The target is a DUF3572 domain-containing protein from Hyphomicrobiales.

Target sequence: MALLRGKSSLTKQEAEMIGVAGLSYLASDPERIGRFLAVTGLGPENVRAAARDPSFLPALLDHLLANEKELVAFAEEMNLDPARVRTARDVLSPPVVL

Starting nanobody, numbered sequentially: QVQLVETGGGLVQPGGSLRLSCAASGFTSGVLYNGWARQVPGKGLEWVSYISSSGTALYQDSVKGRFTISRDNAKSTVYLQMNSLKPEDTAVYYCATIQFDDDTSIFKTSWGQGTQVTVSS

Backbone model:
């Protein structure tokens, strides 16, 4: 039933693009990026290495998802559905296996 | 301190092509991404494409297969090749950098002034 196959997931590239949009959003305002760094415990000694780690963008999206007001502001500014932000986070860092 | 200048915008017919350029000056090390965003009339700002420091290109779905981002490291210039242009691609296109500034230990997004692209018959 090909007619009912909707677009319900993101490719890894699409998810990464949403993550980069999130970084761009936070890094456009010193207060936004400062809160992210403070909450995640990143400082001068580790932030450079952390930025290149595969877990960086998922952690950044978790930060946005944890603050509904900021999530909505990010999604509106970037013309994104807030639900796609959750999907992108999950694609970049698949759920924990129990 | 980083300055970005876009060029290459203009008026083009549907199906046509344009190549945008983003020349950077005052650049320091620590660039994570270079990219393009656009402000479409009647809509907010939206991302279009980013290229990582390692050269991996990322595209919004609506431009995949039509747009190609590239970087010339020797000239500190990022390009956006836009093919098969549609009226809905009409926007002001801004280039951006996302970098970690080693001197201040802060992530920073820098934006250009924008270049108008108009796709109309």
């Amino acid at each position: 039933m090909a007619l009912l196959r909707g677009k319900s997931s993101l490719t890894k590239q699409e998810a990464e693009m949403i993550g980069v949009a999130g970084l761009s959003y936070l890094a456009s305002d010193p207060e936004r990026i400062g809160r992210f760094l403070a909450v995640t415990g990143l400082g001068p000694e580790n932030v450079r290495a952390a930025a290149r780690d595969p877990s960086f963008l998922p952690a950044l999206l978790d930060h946005l998802l944890a603050n509904e007001k900021e999530l909505v502001a990010f999604a509106e500014e970037m013309n994104l559905d807030p639900a796609r932000v959750r999907t992108a986070r999950d694609v970049l860092s698949p759920p924990v296996v129990l | 301190q980083v300055q970005l200048v876009e060029t290459g915008g203009g008026l083009v017919q549907p199906g046509g092509s344009l190549r945008l350029s983003c020349a950077a000056s005052g650049f320091t090390s620590g660039v994570l991404y270079n990219g393009w965003a656009r402000q479409v009339p009647g809509k907010g700002l939206e991302w279009v494409s980013y290229i990582s420091s390692s050269g991996t290109a990322l595209y919004q779905d609506s431009v995949k297969g039509r747009f190609t981002i590239s970087r010339d490291n020797a000239k500190s210039t990022v390009y956006l090749q836009m093919n098969s242009l549609k009226p809905e691609d009409t926007a002001v296109y801004y280039c951006a950098t996302i970098q970690f500034d080693d001197d201040t230990s802060i992530f920073k997004t820098s934006w250009g002034q924008g270049t108008q692209v108009t796709v109309s018959s």

All structures and outcomes here are computed predictions, not experimental measurements.

## Design 1

With L58K+T109H in place, the target is predicted to be engaged about as well as by the starting nanobody, which remains the reference. In CDR2, Lys58 gains a salt bridge to target Glu16 but gives up leucine's contact with Met17. In CDR3, His109 hydrogen-bonds to target Ser24 but loses the backbone-to-backbone bond Thr109 makes with Ala27. These trades may roughly cancel.

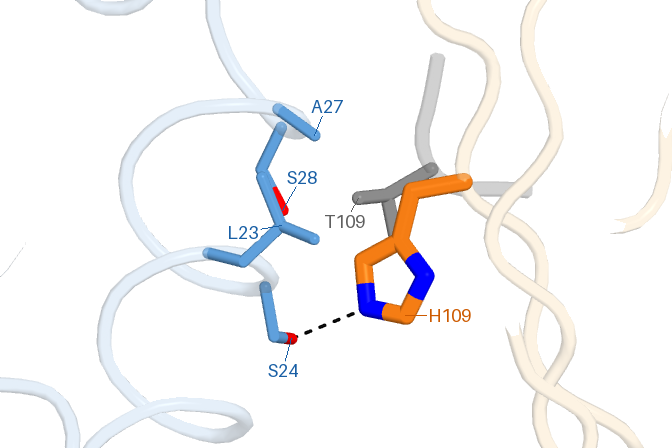
T109H beside target Ser24 and Ala27, with the old side chain gray, the new one orange and target residues blue. Only one of the repeated predictions is pictured each time, with dashes for its possible hydrogen bonds; the discussion ignores those that don't recur across predictions.

## Design 2

For A57Q+T109Y, the computed verdict is detrimental. Ala57 in CDR2 only grazes target Gln13, whereas Thr109 is hydrogen-bonded to the target backbone. Tyrosine may be awkward there, but the model cannot place this variant reliably, so the cause is uncertain.

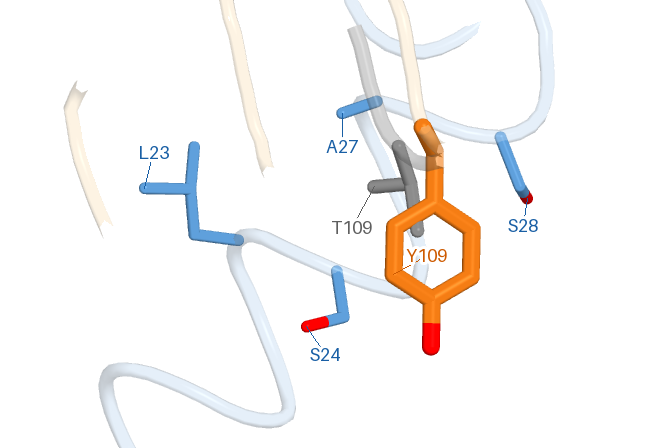
T109Y with target Leu23, Ser24, Ala27 and Ser28.

## Design 3

Applied to this binder, D102Y+S105I is predicted to harm binding. These CDR3 mutations remove the Asp102 salt bridge to target Arg48 and enlarge the small serine resting against target Pro44. No dependable complex emerges, though the uncompensated loss of a charge pair is a plausible cost.

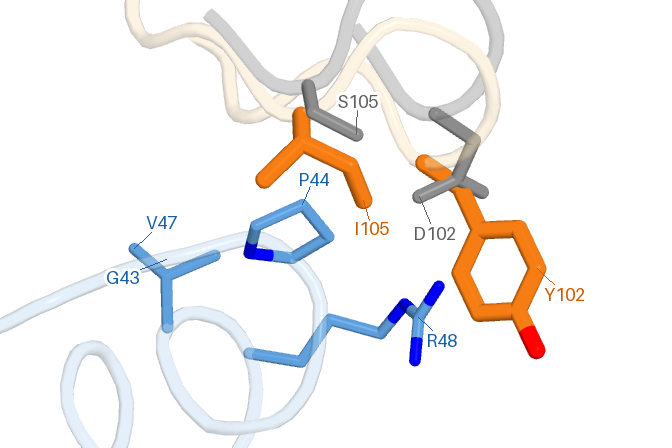
D102Y and S105I near target Pro44, Val47 and Arg48.

## Design 4

With Y33V+T109V, modelled engagement is worse than the reference's. Tyr33 in CDR1 lies against target Val20, and valine has much less reach. At 109, valine keeps threonine's shape but lacks its hydroxyl. The binding geometry is too uncertain to tell which matters.

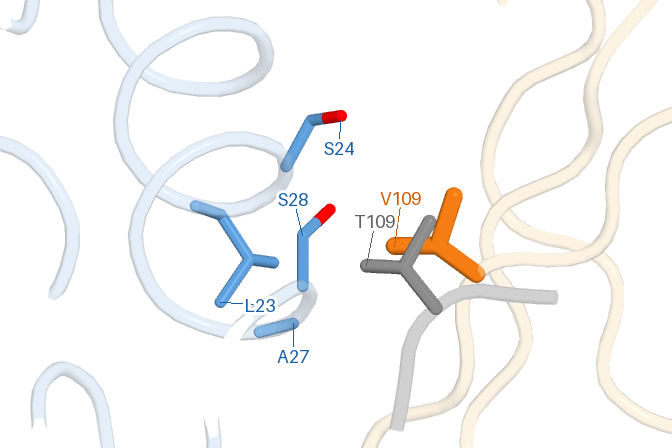
T109V with target Ser24 and Ala27.

## Design 5

The predicted verdict on Y33I+F107V is strongly detrimental, and no credible pose is found. Phe107 in CDR3 fills a hydrophobic patch formed by target Leu23, Ile33, Val47, Ala51 and Phe56. Valine may be too small for it, and the binder's Tyr33 ring disappears at the same time.

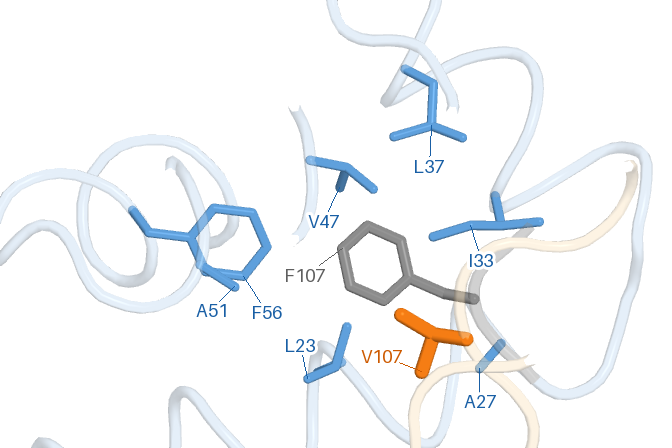
F107V among target Leu23, Ile33, Val47 and Phe56.

## Design 6

L58Y+T109Y is expected to be very damaging to binding. Leu58 normally nestles against Gln13, Glu16 and Met17 on a target helix. Rigid rings here and at 109 could crowd the interface, although there is no trustworthy structure to check.

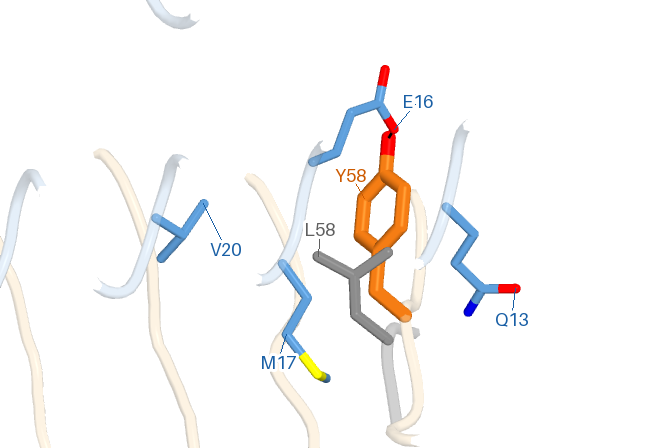
L58Y with target Gln13, Glu16 and Met17.

## Design 7

With Y33L+T109Y, predicted engagement falls far below the reference's, again without a settled pose. The binder loses both the ring that meets target Val20 and the threonine bonded to Ser24. Tyr109 has now failed with three different partners, which makes it suspect without isolating it.

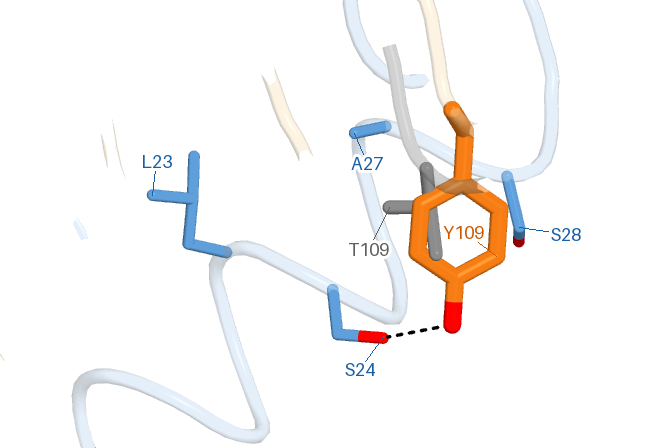
T109Y beside target Ser24, Ala27 and Ser28.

## Design 8

L32Y+I98V comes out as inconsequential in the model. In CDR1, Tyr32 firms up leucine's marginal contacts with target Leu23 and Ala51 and hydrogen-bonds to the Ala51 backbone. In CDR3, the smaller Val98 still reaches target Leu23 and Ser24. The extra contacts bring no net gain, so the reference stays.

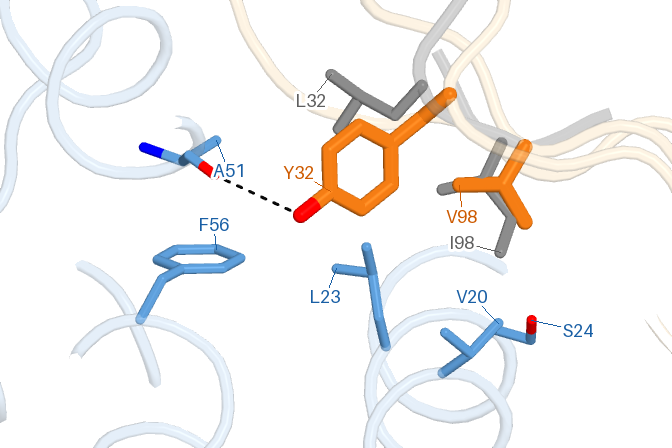
L32Y and I98V near target Leu23, Ser24 and Ala51.

## Design 9

Applied to the reference, G30D+D102W is predicted to benefit binding. Gly30 in CDR1 has no steady partner, but Asp30 forms a salt bridge with target Arg48. Trp102 gives up its predecessor's bridge and leans on that arginine instead, while binder Ile106 picks up target Pro30. Arg48 thus keeps a counter-charge and gains a ring as a neighbor, which may explain the improvement. This becomes the reference.

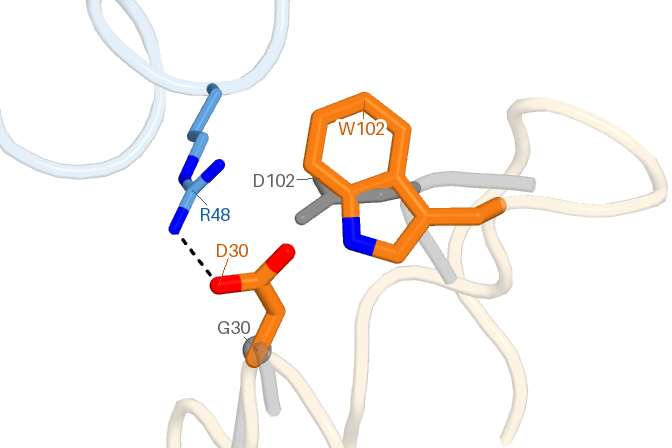
G30D and D102W around target Arg48.

## Design 10

With I106D+T109M, the target is engaged worse in the prediction, and the pose is unresolved. Ile106 in CDR3 covers target Pro30, Ile33 and Leu37, a greasy surface that offers a carboxylate no partner. That mismatch is a likely cost, though losing the Thr109 hydroxyl may contribute.

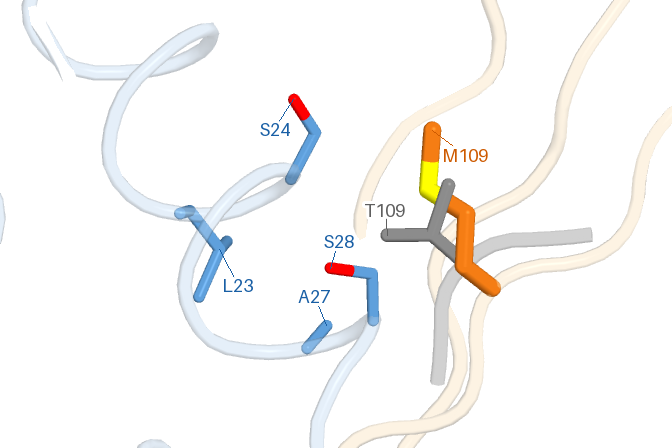
T109M with target Ser24 and Ala27.

## Design 11

The computed verdict on I106L+F107I is strongly beneficial, making it the new reference. Leu106 keeps only Ile33 of its former target contacts. Ile107 retains target Leu23, Ile33, Val47 and Phe56, drops Leu37 and Ala51, and adds Ala27. These contacts don't explain so large a gain. The aliphatic pair may simply fit the patch better, and neither mutation can be credited alone.

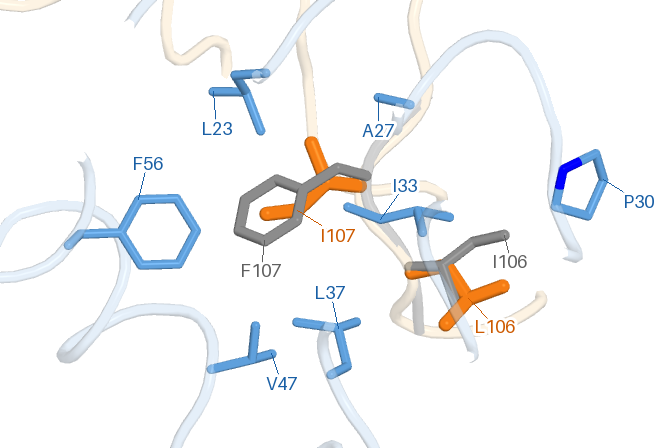
I106L and F107I against target Leu23, Ala27, Ile33, Val47 and Phe56.

## Design 12

D30A+Y50D is predicted to be severely detrimental to binding, with no reliable placement on the target. Ala30 cannot pair with target Arg48. In CDR2, Tyr50 covers target Met17 and Val20 and hydrogen-bonds to the Ala21 backbone, so aspartate would put a charge against a largely nonpolar helix face.

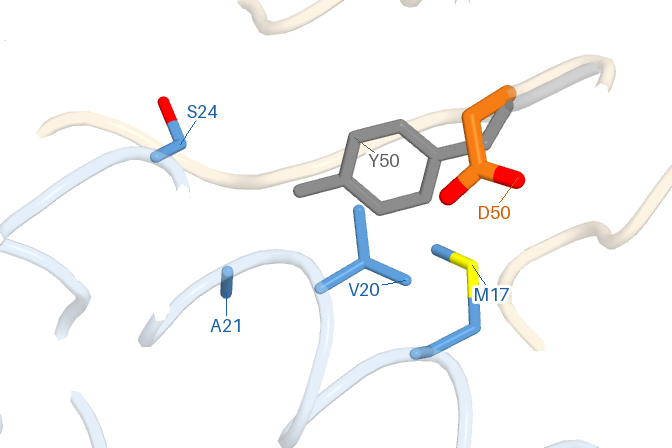
Y50D, laid onto the earlier design's pose, with target Met17, Val20 and Ala21.

## Design 13

With V31K+L32T, modelled engagement is far worse than the reference's. In CDR1, Val31 makes a backbone hydrogen bond to target Arg52, and Leu32 touches Ala51 and Arg52. Lysine might be repelled by the arginine, and threonine offers less nonpolar surface, but the complex is too ill-defined to confirm either.

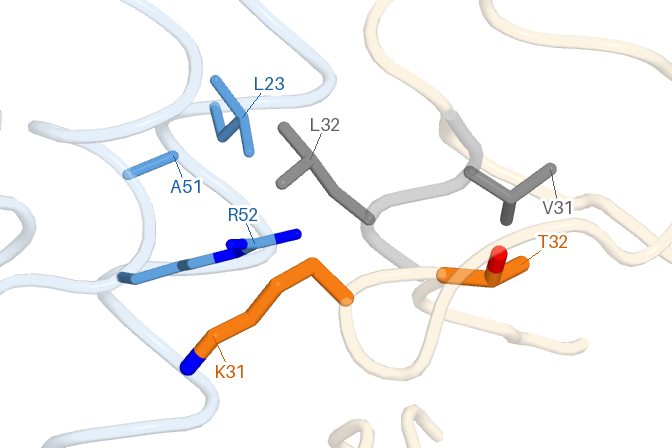
V31K and L32T near target Ala51 and Arg52.

## Design 14

For Y33M+T109Q, the predicted verdict is strongly detrimental. In this reference Tyr33 spans target Val20 and Leu23, while Met33 reaches only Val20. Gln109 hydrogen-bonds to target Ser24 but loses the backbone bond to Ala27 and the contact with Ser28. Binder Leu32 and Ile107 also lose target Arg52 and Ala27 respectively, suggesting a wider loosening.

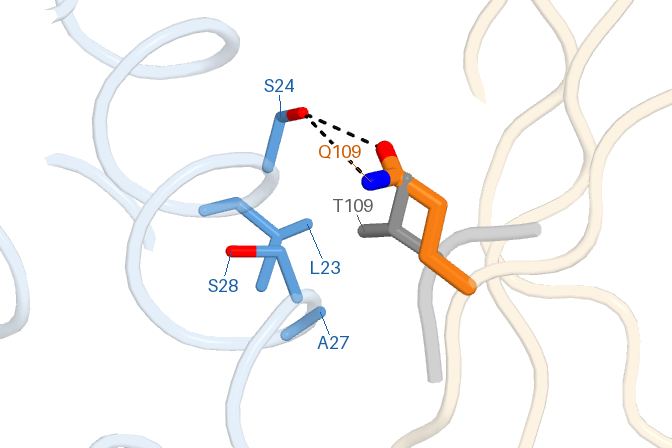
T109Q with target Ser24, Ala27 and Ser28.

## Design 15

Applied to this binder, Y33M+S53E is expected to weaken binding. Glu53 in CDR2 turns a glancing contact with target Arg52 into a salt bridge. However, Met33 again misses target Leu23, Leu32 lets go of Arg52, and Ile107 loses target Ala27 and Ile33. The new charge pair apparently cannot repay the lost packing.

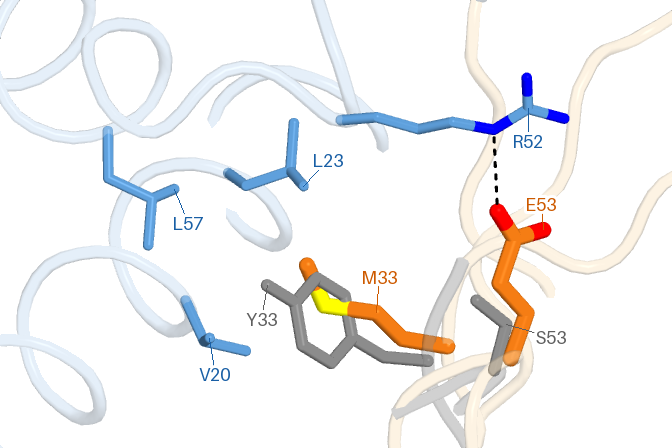
Y33M and S53E with target Val20, Leu23 and Arg52.

## Design 16

With Y50F+W102E in place, the target is predicted to be engaged better, and this becomes the reference. Phe50 keeps target Met17 and Val20 while shedding the hydrogen bond to Ala21, so the ring seems to be what counts. Thr109 gains another bond to target Ser24. Neither Trp102 in the previous reference nor Glu102 touches the target steadily, and the contacts leave the gain largely unexplained.

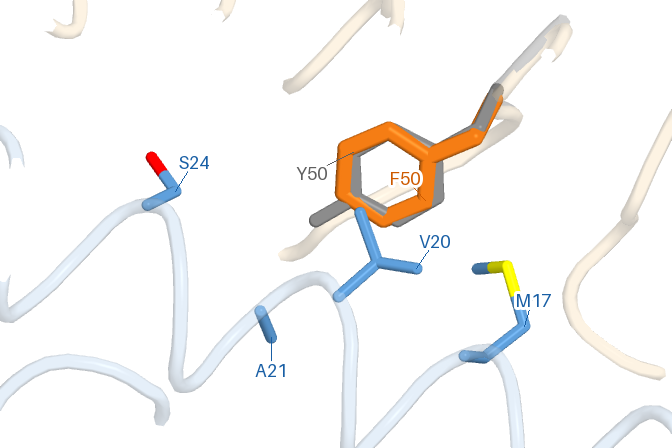
Y50F with target Met17, Val20 and Ala21.

## Design 17

The modelled verdict on Y33V+I98L is strongly detrimental. Leu98 preserves isoleucine's contacts with target Leu23 and Ser24, but Val33 holds only Val20 and loses Leu23. As in design 15, binder Leu32 slips off target Arg52 and Ile107 off target Ile33. Thr109 also loses its added bond. The pattern suggests that the Tyr33 ring helps seat the surrounding residues.

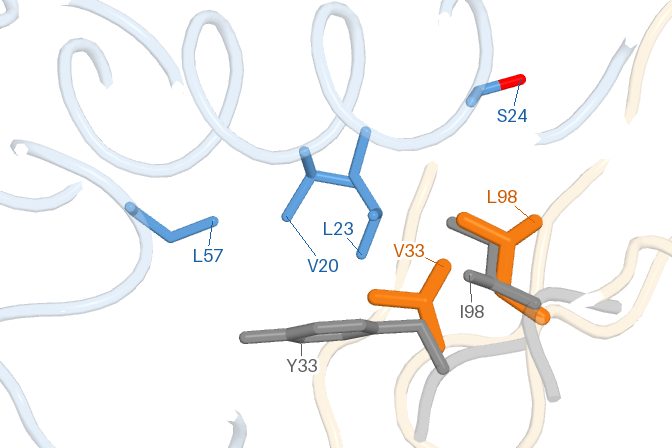
Y33V and I98L near target Val20, Leu23 and Ser24.

## Design 18

L106Y+T109L is predicted to be neutral for binding, so the reference stands. Tyr106 trades target Pro30 for Gly34 and Leu37 while keeping Ile33. Leu109 cannot hydrogen-bond through its side chain, but it rests against target Ser24, Ala27 and Ser28 and retains the backbone bond to Ala27. Framework Trp47 gains a hydrogen bond to Ser24. Threonine's hydroxyl therefore looks replaceable, at least in this combination.

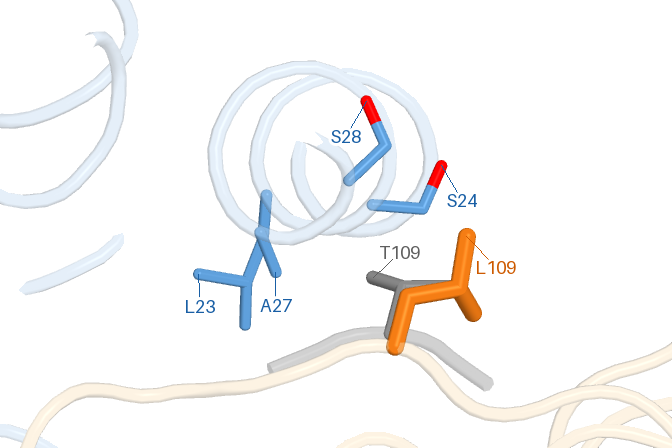
T109L with target Ser24, Ala27 and Ser28.

## Design 19

With L58R+T109H, predicted engagement is worse than the reference's. Arg58 forms a salt bridge with target Glu16 and still touches Gln13 and Met17. His109 keeps bonds to target Ser24 and Ala27 but loses the one to the Ser24 backbone, and Ile107 exchanges target Ala27 for Val47. The similar design 1 was neutral on a different background, and the contacts don't clearly account for the difference.

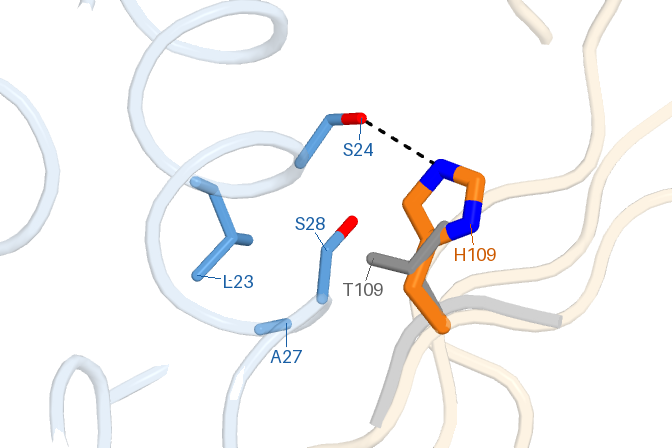
T109H beside target Leu23, Ser24, Ala27 and Ser28.

## What the predictions favor

The best overall is design 16, which differs from the start by G30D+Y50F+D102E+I106L+F107I. It is predicted to bind far better, with a confidently modelled interface.

Final sequence: QVQLVETGGGLVQPGGSLRLSCAASGFTSDVLYNGWARQVPGKGLEWVSFISSSGTALYQDSVKGRFTISRDNAKSTVYLQMNSLKPEDTAVYYCATIQFDEDTSLIKTSWGQGTQVTVSS

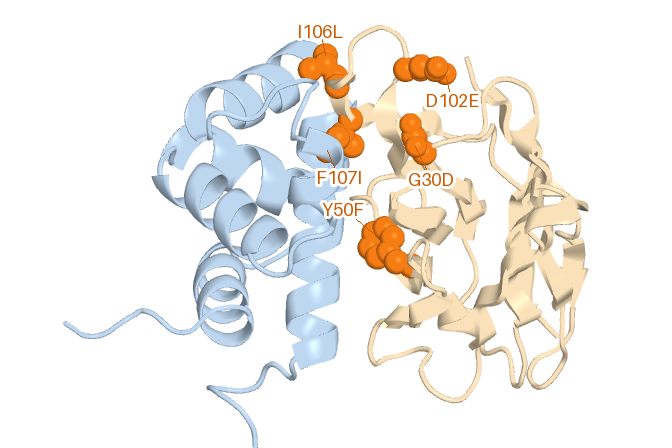
The whole final complex, with the target pale blue, the binder pale orange and side chains that differ from the start as orange spheres.

The predictions favor a mostly hydrophobic interface. The largest gain comes with binder Leu106 and Ile107 together, covering target Leu23, Ala27, Pro30, Ile33 and Phe56. The target helix carrying Met17 through Ser24 is met by aromatic Tyr33, Trp47 and Phe50, supported by Leu58 and Ile98. Every design replacing Tyr33 fares worse, though always alongside a second mutation.

Polar contacts are more selective. Target Arg48 is well served by an acidic partner, here binder Asp30, with Phe100 alongside, while Leu32 and Ser53 attend to target Arg52. At binder position 109, threonine bonds to target Ser24 and Ala27 and is never bettered, although leucine is tolerated together with Tyr106.

The paired results argue against aspartate at binder positions 50 and 106, tyrosine at 109, shrinking 107 to valine, and combining Lys31 with Thr32. Added salt bridges to target Glu16 or Arg52 bring no net predicted gain in the combinations tried, so preserve the nonpolar fit before adding charges.